User: What surface does this antibody Fv cover on its target, a bacterial type II toxin-antitoxin toxin of the RelE/ParE family?

Target sequence: MKVLWHGEARAEANAATAFYNEKQPGLAQRFLDDLEEALRRIRRHPQAYRQMDGEIRKCRVAHFPYGVIYRVRPDFIEVIAVMHLRRSPGYWEQRA

Starting Fv: VH: QITLKESGPTLVKPTQTLTLTCTFSGFSLSTDDVEVSWIRQPPGKALEWLASINDEYDKVYNPSLKSRLTVTKDTSKNQVVLTMTNMDPVDTATYYCAREIDGNLAYWGQGTLVTVSS VL: DIQMTQSPSSLSTSVGDRVTITCRASQDIDDMLAWYQQKPGKAPKLLIYDASKLQSGVASRFSGSGSGTDFTFTISSLQPEDVATYFCQQTFLKPYTFGQGTKLEIK

The predicted pose of the binder on its target:
Amino acid sequence: MKVLWHGEARAEANAATAFYNEKQPGLAQRFLDDLEEALRRIRRHPQAYRQMDGEIRKCRVAHFPYGVIYRVRPDFIEVIAVMHLRRSPGYWEQRA
Amino acid sequence: QITLKESGPTLVKPTQTLTLTCTFSGFSLSTDDVEVSWIRQPPGKALEWLASINDEYDKVYNPSLKSRLTVTKDTSKNQVVLTMTNMDPVDTATYYCAREIDGNLAYWGQGTLVTVSS
Amino acid sequence: DIQMTQSPSSLSTSVGDRVTITCRASQDIDDMLAWYQQKPGKAPKLLIYDASKLQSGVASRFSGSGSGTDFTFTISSLQPEDVATYFCQQTFLKPYTFGQGTKLEIK
């Protein structure tokens, strides 16, 4: 199943990557690896992760305080946000 | 009123598998967004984080112990279960479950001491 | 893993004194640090989260500060009930790691 990204979600992933790159060598790559693994888990089990509101779901980026906010469409998975867990849920609702 | 309580054996023999249960009240594991962590503390030593579980498909283990640990959530019983294989005397510790909120361990069970000896 | 180094390992002081405990992280963890109090035979109790935020129901004599790698926990005026061991924990990255603890006693 194909994964399509909202531009703002990609921007959030890029910002997180930049943040971790500034903190320690190699940490940005660990974040990206865990993000990709989260996307693989979503592809394997699109309906398995906790439903937040309506059809919108969250899957944790392992080891990091981030979640992938997504929705299952008929032919693809829509990545709505890469959300830092300290942020209030729902700031991404306009993207839906 | 959030309450967590650990239960399980207090004495196990080396090589045996430990199973500990954390029972919750004051919230529902089936409807609430609750992340649960397992932590242990050997006598007189620092705390060691073991695992966290948010959902059956959303769990993380301490890499140093990952091959020995399994954590599961039973929403019908409002319980989280930790299994640790191949116990050794160095695993003697007080084992805690805790509710994790953004990495902070805000609510703790009372702990259960598990002694590993022949 | 992120190493958390706490100092001093023990401290003996008088009621009413200001107490300062430090915690150093082996890498930049932003403000993602918690402080716990643990009395003998009891579970840890969360006092401070996000380096400086007081947990609900915790007395205002407890405070925290710092960011990056160096963090400080303070008791402004020591009370008899504050005799305990205090731990820091980084909340930045799993595996979560804890300081070795500071045992606080009254002279």

Model: It covers a patch rich in positive charge, including K23, K58, R60 and R86, mixed with aromatic residues such as F19, Y49, H63 and F64. Target residues have no prefix here, while H: and L: mark the binder's heavy and light chains, each numbered sequentially. None of these binders has been made or assayed, so every structure and outcome is a prediction.

User: What does H:D58Q do?

Model: It ranks worse than the starting design, which remains the current lead. In CDR-H2, H:D58 rests against R60, whereas the glutamine variant cannot be placed reliably. Removing a negative charge beside an arginine may be costly, but there are no new contacts to check that against.

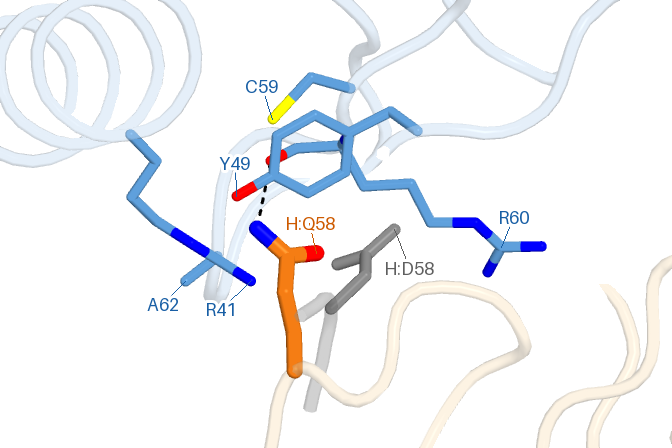
H:D58Q near R41, Y49, R60 and A62, with the old side chain gray, the new one orange and target residues blue. Only one of the repeated predictions is pictured each time, with dashes for its possible hydrogen bonds; the text follows the consensus of the predictions, so the two can differ.

User: And L:D50W?

Model: This mutation is computed to be favorable and joins the current lead. In CDR-L2, a salt bridge to R86 gives way to tryptophan packing against the same residue, while H:D33 loses its salt bridge to R50. An aromatic ring can pair well with arginine's flat, charged end, which may account for the gain.

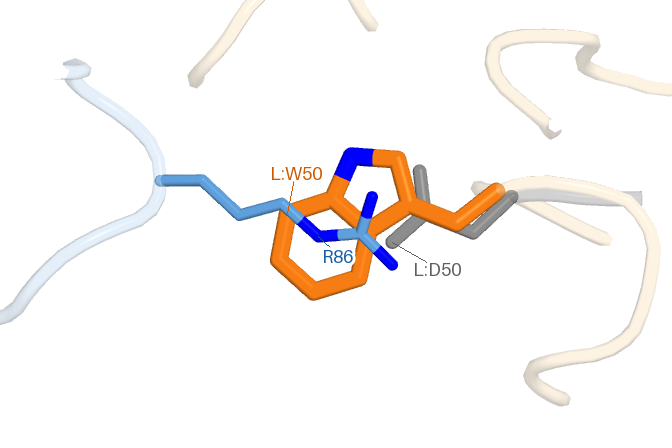
L:D50W beside target R86.

User: What about H:V60T + L:D31R?

Model: The pair ranks far worse and is dropped. H:V60 packs against A62 and H63, and L:D31 forms a salt bridge with R86; the variant has no dependable pose. Threonine adds polarity at a packing site and arginine could repel R86, but this step cannot separate the two effects.

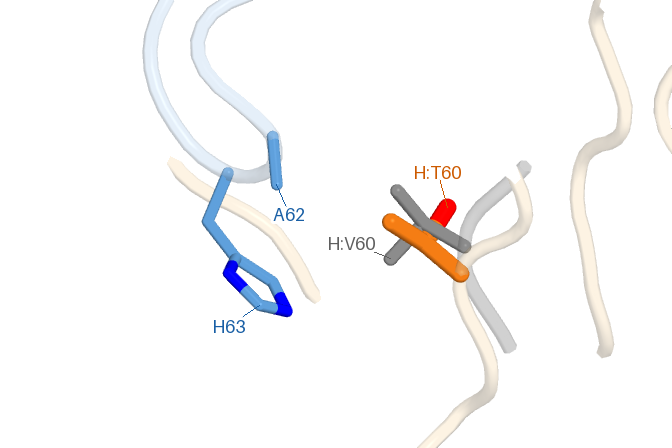
H:V60T with target A62 and H63.

User: How does H:N54E + H:D58Q fare?

Model: It scores about level, so the current lead stays. H:N54 packs against R60, while H:E54 forms salt bridges with K58 and R60. H:Q58 keeps the aspartate's packing with Y49 and R60 and its hydrogen bond to the R60 backbone, and also touches C59. Elsewhere, H:D32 loses a backbone hydrogen bond to R50. Gains and losses may simply cancel.

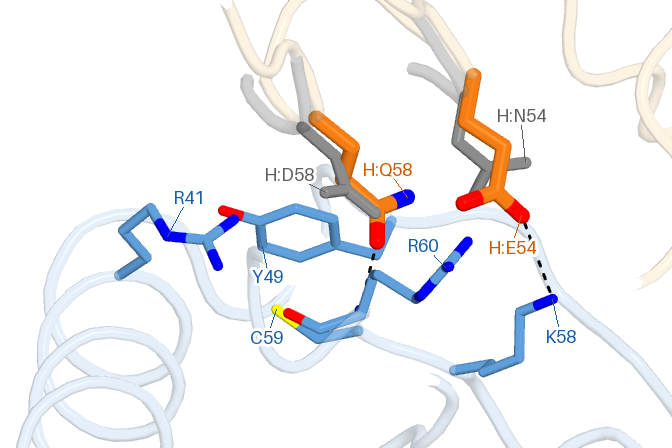
H:N54E + H:D58Q among target Y49, K58, C59 and R60.

User: What happens with H:D102H + L:D30T?

Model: Together they are expected to enhance affinity, and both carry forward. In CDR-H3, H:D102 only grazes L85 and R86, whereas histidine packs against both and hydrogen-bonds to the L85 backbone. In CDR-L1, threonine keeps the F19 contact but gives up the packing and salt bridge with K23, and L:F92 loses touch with K23 and L27. The histidine's closer fit could outweigh these losses, though neither mutation is assessed alone.

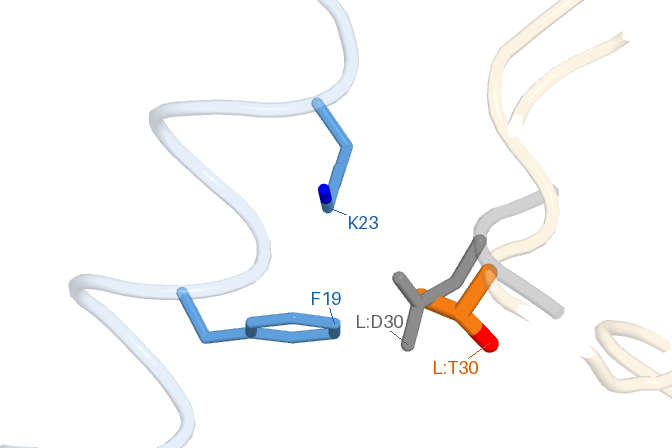
L:D30T beside target F19 and K23.

User: And L:D31E?

Model: It is inferior by the score and is not kept. Both acids form a salt bridge with R86, and L:M32 even gains a contact with H84, so the contacts do not explain the decline. Perhaps the shorter aspartate fits the spacing better.

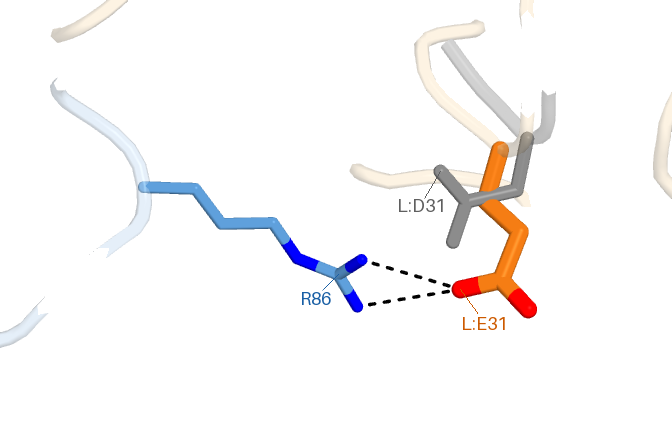
L:D31E beside target R86.

User: What does H:D32Q change?

Model: Predicted affinity is essentially unchanged, and the current lead stands. This CDR-H1 aspartate only brushes R50, while the glutamine variant makes a backbone hydrogen bond to it. An extra hydrogen bond need not help, since polar groups must give up bonds to water to form it.

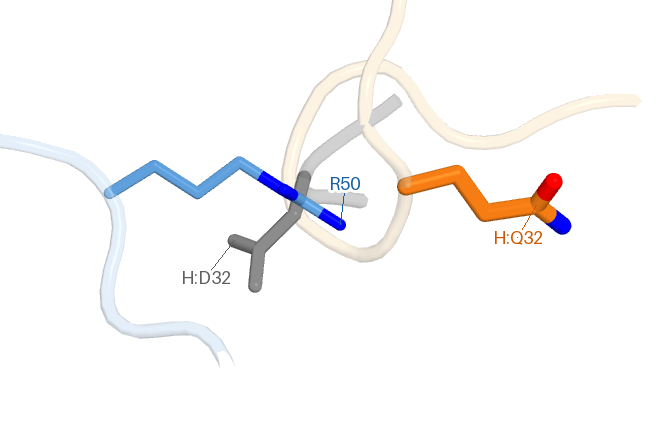
H:D32Q near target R50, with the previous binder overlaid on the new pose.

User: How about L:L93N?

Model: That is computed to be strongly unfavorable, so leucine stays. In CDR-L3, L:L93 nestles against L27, H63 and F64. With asparagine, the binder adopts a different pose, and the new residue hydrogen-bonds to R57. A polar amide probably cannot replace leucine in this largely hydrophobic cluster.

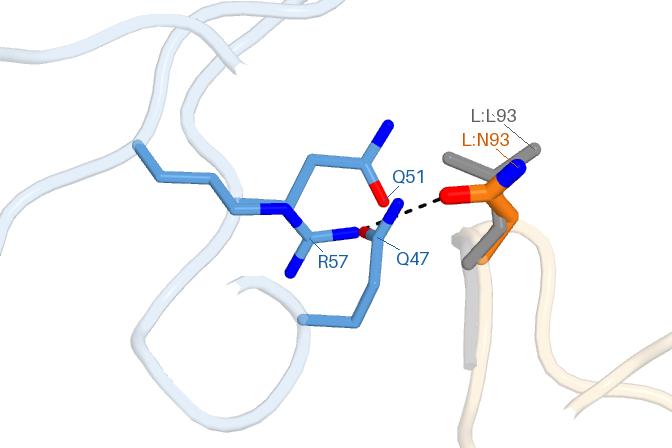
L:L93N with target Q47, Q51 and R57, with the previous binder overlaid on the new pose.

User: What is the effect of H:V60Y?

Model: It ranks far worse and is discarded. Valine sits against A62 and H63, but the tyrosine variant yields no trustworthy pose. The ring may be too bulky for a site that accommodates a compact side chain.

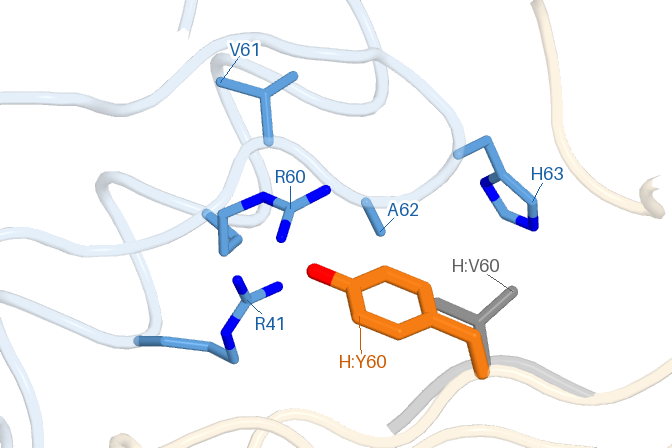
H:V60Y overlaid on the earlier pose, near target R60, V61, A62 and H63.

User: And L:K94R?

Model: It is computed to be roughly neutral, and lysine stays. Either residue packs against H63, shares a backbone-to-backbone hydrogen bond with it, and puts positive charge near R60. Arginine adds a hydrogen bond to the A62 backbone without evident benefit, perhaps because the main interactions are the same.

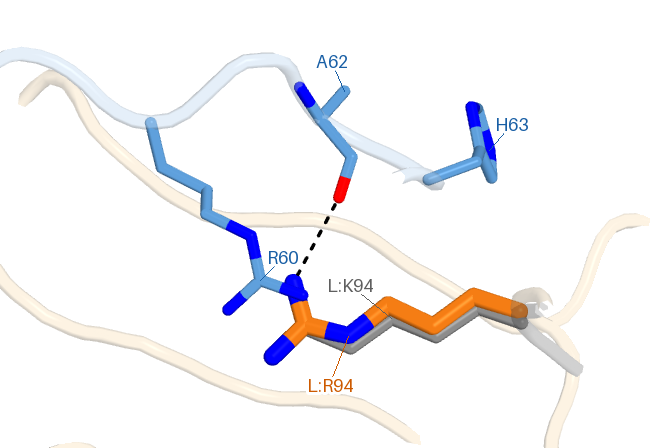
L:K94R with target R60, A62 and H63.

User: What about H:D58L?

Model: Leucine is superior by the score and enters the current lead. Going into this step, H:D58 forms a salt bridge with R41 and packs against Y49 and R60. Leucine instead packs against R41, R60 and A62. Around it, H:D33 gains a salt bridge to R60, H:N54 gains contact with R60, and L:K94 no longer holds its like charge close to that arginine, although H:Y57 loses a backbone hydrogen bond to R41.

Arginines have hydrocarbon stems as well as charged tips. Leucine may suit those stems and A62 better than polar glutamine does, which would explain why the two uncharged replacements fare differently.

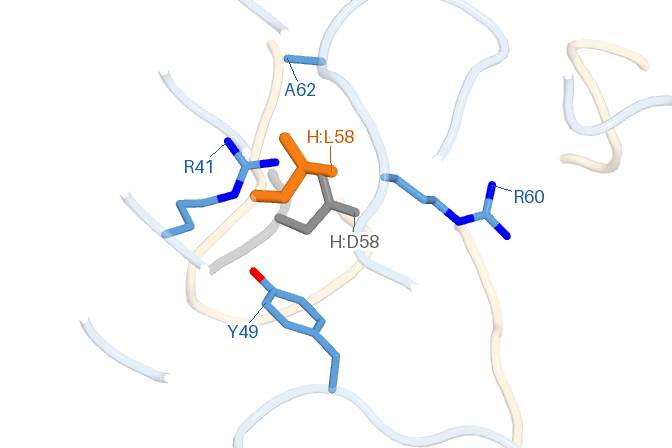
H:D58L among target R41, Y49, R60 and A62.

User: How does H:D33E + H:D55P fare?

Model: It is expected to reduce affinity sharply, and neither mutation is kept. H:D33 bridges K58 and R60, while glutamate bridges K58 and R50. Proline loses the Y49 contact of H:D55, which H:E56 picks up. H:Y57 also stops packing against H45 and A48, H:L58 leaves R41, and L:K94 is again close to R60. Proline may distort CDR-H2, but the longer acid could share the blame.

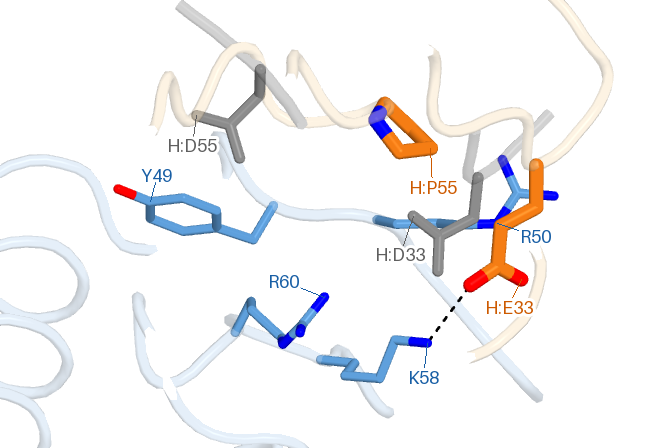
H:D33E + H:D55P with target Y49, R50, K58 and R60.

User: What does L:D28Q do?

Model: The variant is far inferior by the score and is set aside. L:D28 packs against K23 and forms a salt bridge with it; with glutamine, no reliable arrangement emerges. The charge probably matters, especially as L:T30 offers K23 no second acid.

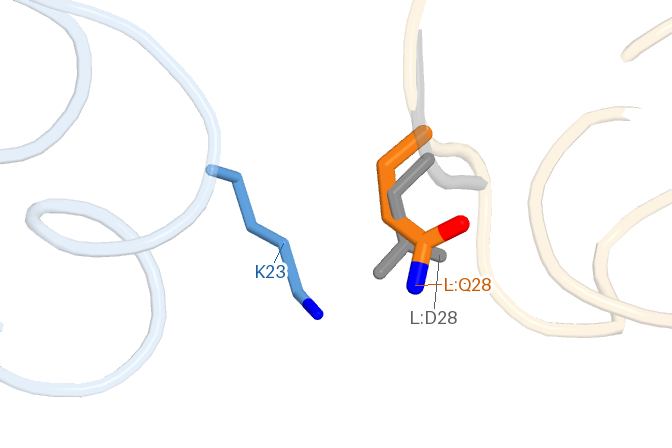
L:D28Q overlaid on the earlier pose, beside target K23.

User: And H:L58W + L:D31G?

Model: This step is computed to be highly unfavorable, leaving the current lead in place. It replaces both the leucine against R41, R60 and A62 and the acid paired with R86, and the resulting pose is uncertain. Crowding by tryptophan, loss of the salt bridge, or both could be responsible.

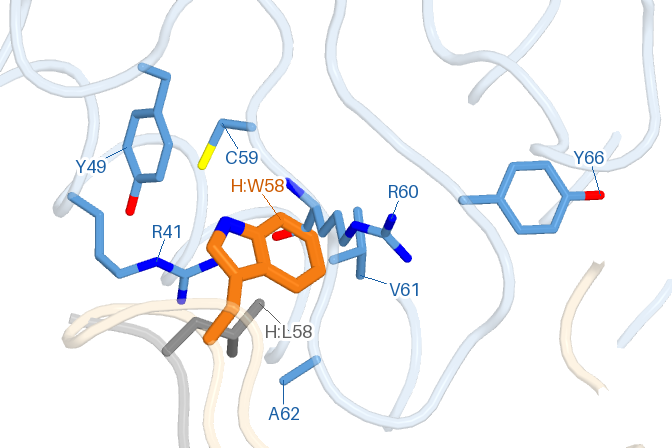
H:L58W overlaid on the earlier pose, near target R41, Y49, R60 and A62.

User: What happens with H:D55F?

Model: It ranks far worse, so aspartate stays. H:D55 lies against Y49, and the phenylalanine variant cannot be positioned with confidence. That contact alone does not explain so large a drop; the loop may need a small or polar residue here.

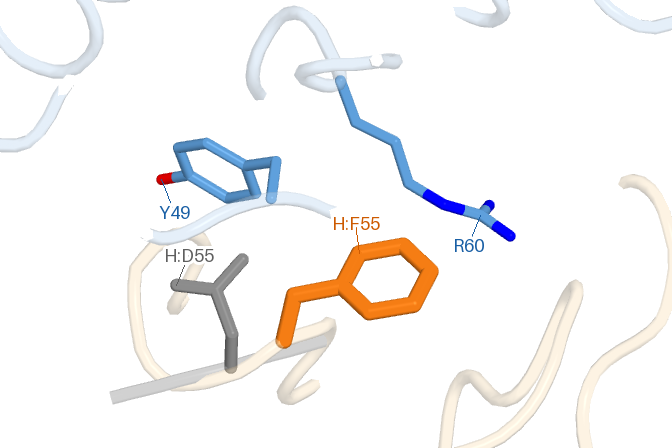
H:D55F overlaid on the earlier pose, near target Y49 and R60.

User: How about L:D31S?

Model: Serine is expected to reduce affinity greatly and is not adopted. It cannot reproduce the aspartate's salt bridge to R86, and no convincing pose results. Since glutamate keeps that bridge and costs less, negative charge appears to matter most here, with length secondary.

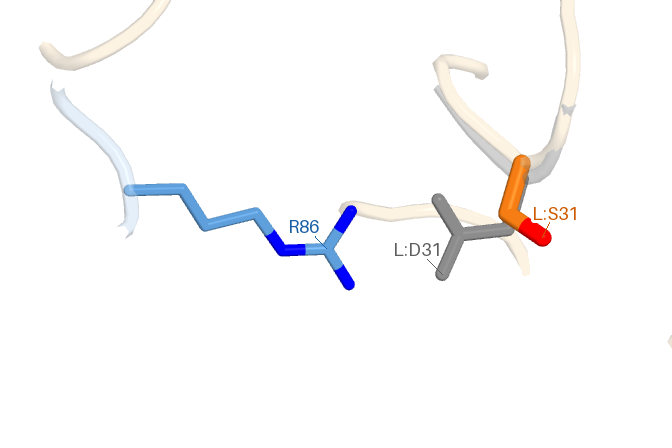
L:D31S overlaid on the earlier pose, beside target R86.

User: What does L:W50D do?

Model: The reversal ranks about the same, so the current lead keeps tryptophan. Aspartate also packs against R86 and restores the salt bridge, while L:M32 gains contact with H84. Tryptophan's earlier advantage may depend on the surrounding residues, which now differ.

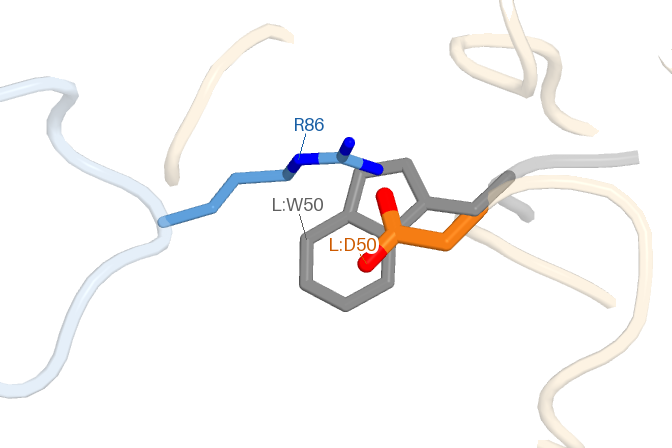
L:W50D beside target R86.

User: Which design comes out best overall?

Model: The one carrying H:D58L + H:D102H + L:D30T + L:D50W. It ranks far better than the start, and its interface is predicted with confidence.

Its sequence: VH: QITLKESGPTLVKPTQTLTLTCTFSGFSLSTDDVEVSWIRQPPGKALEWLASINDEYLKVYNPSLKSRLTVTKDTSKNQVVLTMTNMDPVDTATYYCAREIHGNLAYWGQGTLVTVSS VL: DIQMTQSPSSLSTSVGDRVTITCRASQDITDMLAWYQQKPGKAPKLLIYWASKLQSGVASRFSGSGSGTDFTFTISSLQPEDVATYFCQQTFLKPYTFGQGTKLEIK

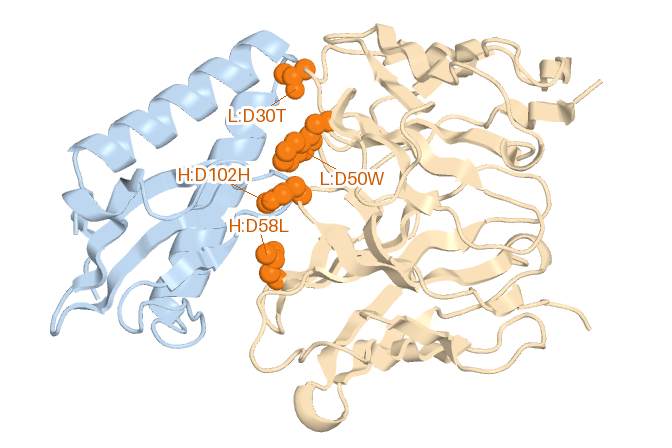
The whole final complex, with the target pale blue, the binder pale orange and side chains that differ from the start as orange spheres.

User: What does this target want from a binder?

Model: The predictions favor well-placed acids facing its basic residues. The clearest cases are L:D28 at K23 and L:D31 at R86. H:D33 pairs with K58 and R60, and H:E35 with R60, though neither is varied alone.

They also favor modestly sized hydrophobic side chains: L:L93 against L27, H63 and F64, H:V60 against A62 and H63, and H:L58 against R41, R60 and A62. The unvaried aromatics H:Y57, at H45 and A48, and L:F92, at F19 and Y20, extend that packing. H:H102 at L85 and L:T30 at F19 are favored as a pair. There is latitude at L:50, where tryptophan and aspartate score alike in the final design, and at L:94, which accepts lysine or arginine.

The predictions argue against neutralizing L:D28 or L:D31, lengthening L:D31, making L:L93 polar, or placing large rings at H:55 or H:60. They also caution against assuming that every basic neighbor calls for an acid, since leucine is preferred at H:58 even though aspartate can form a salt bridge there.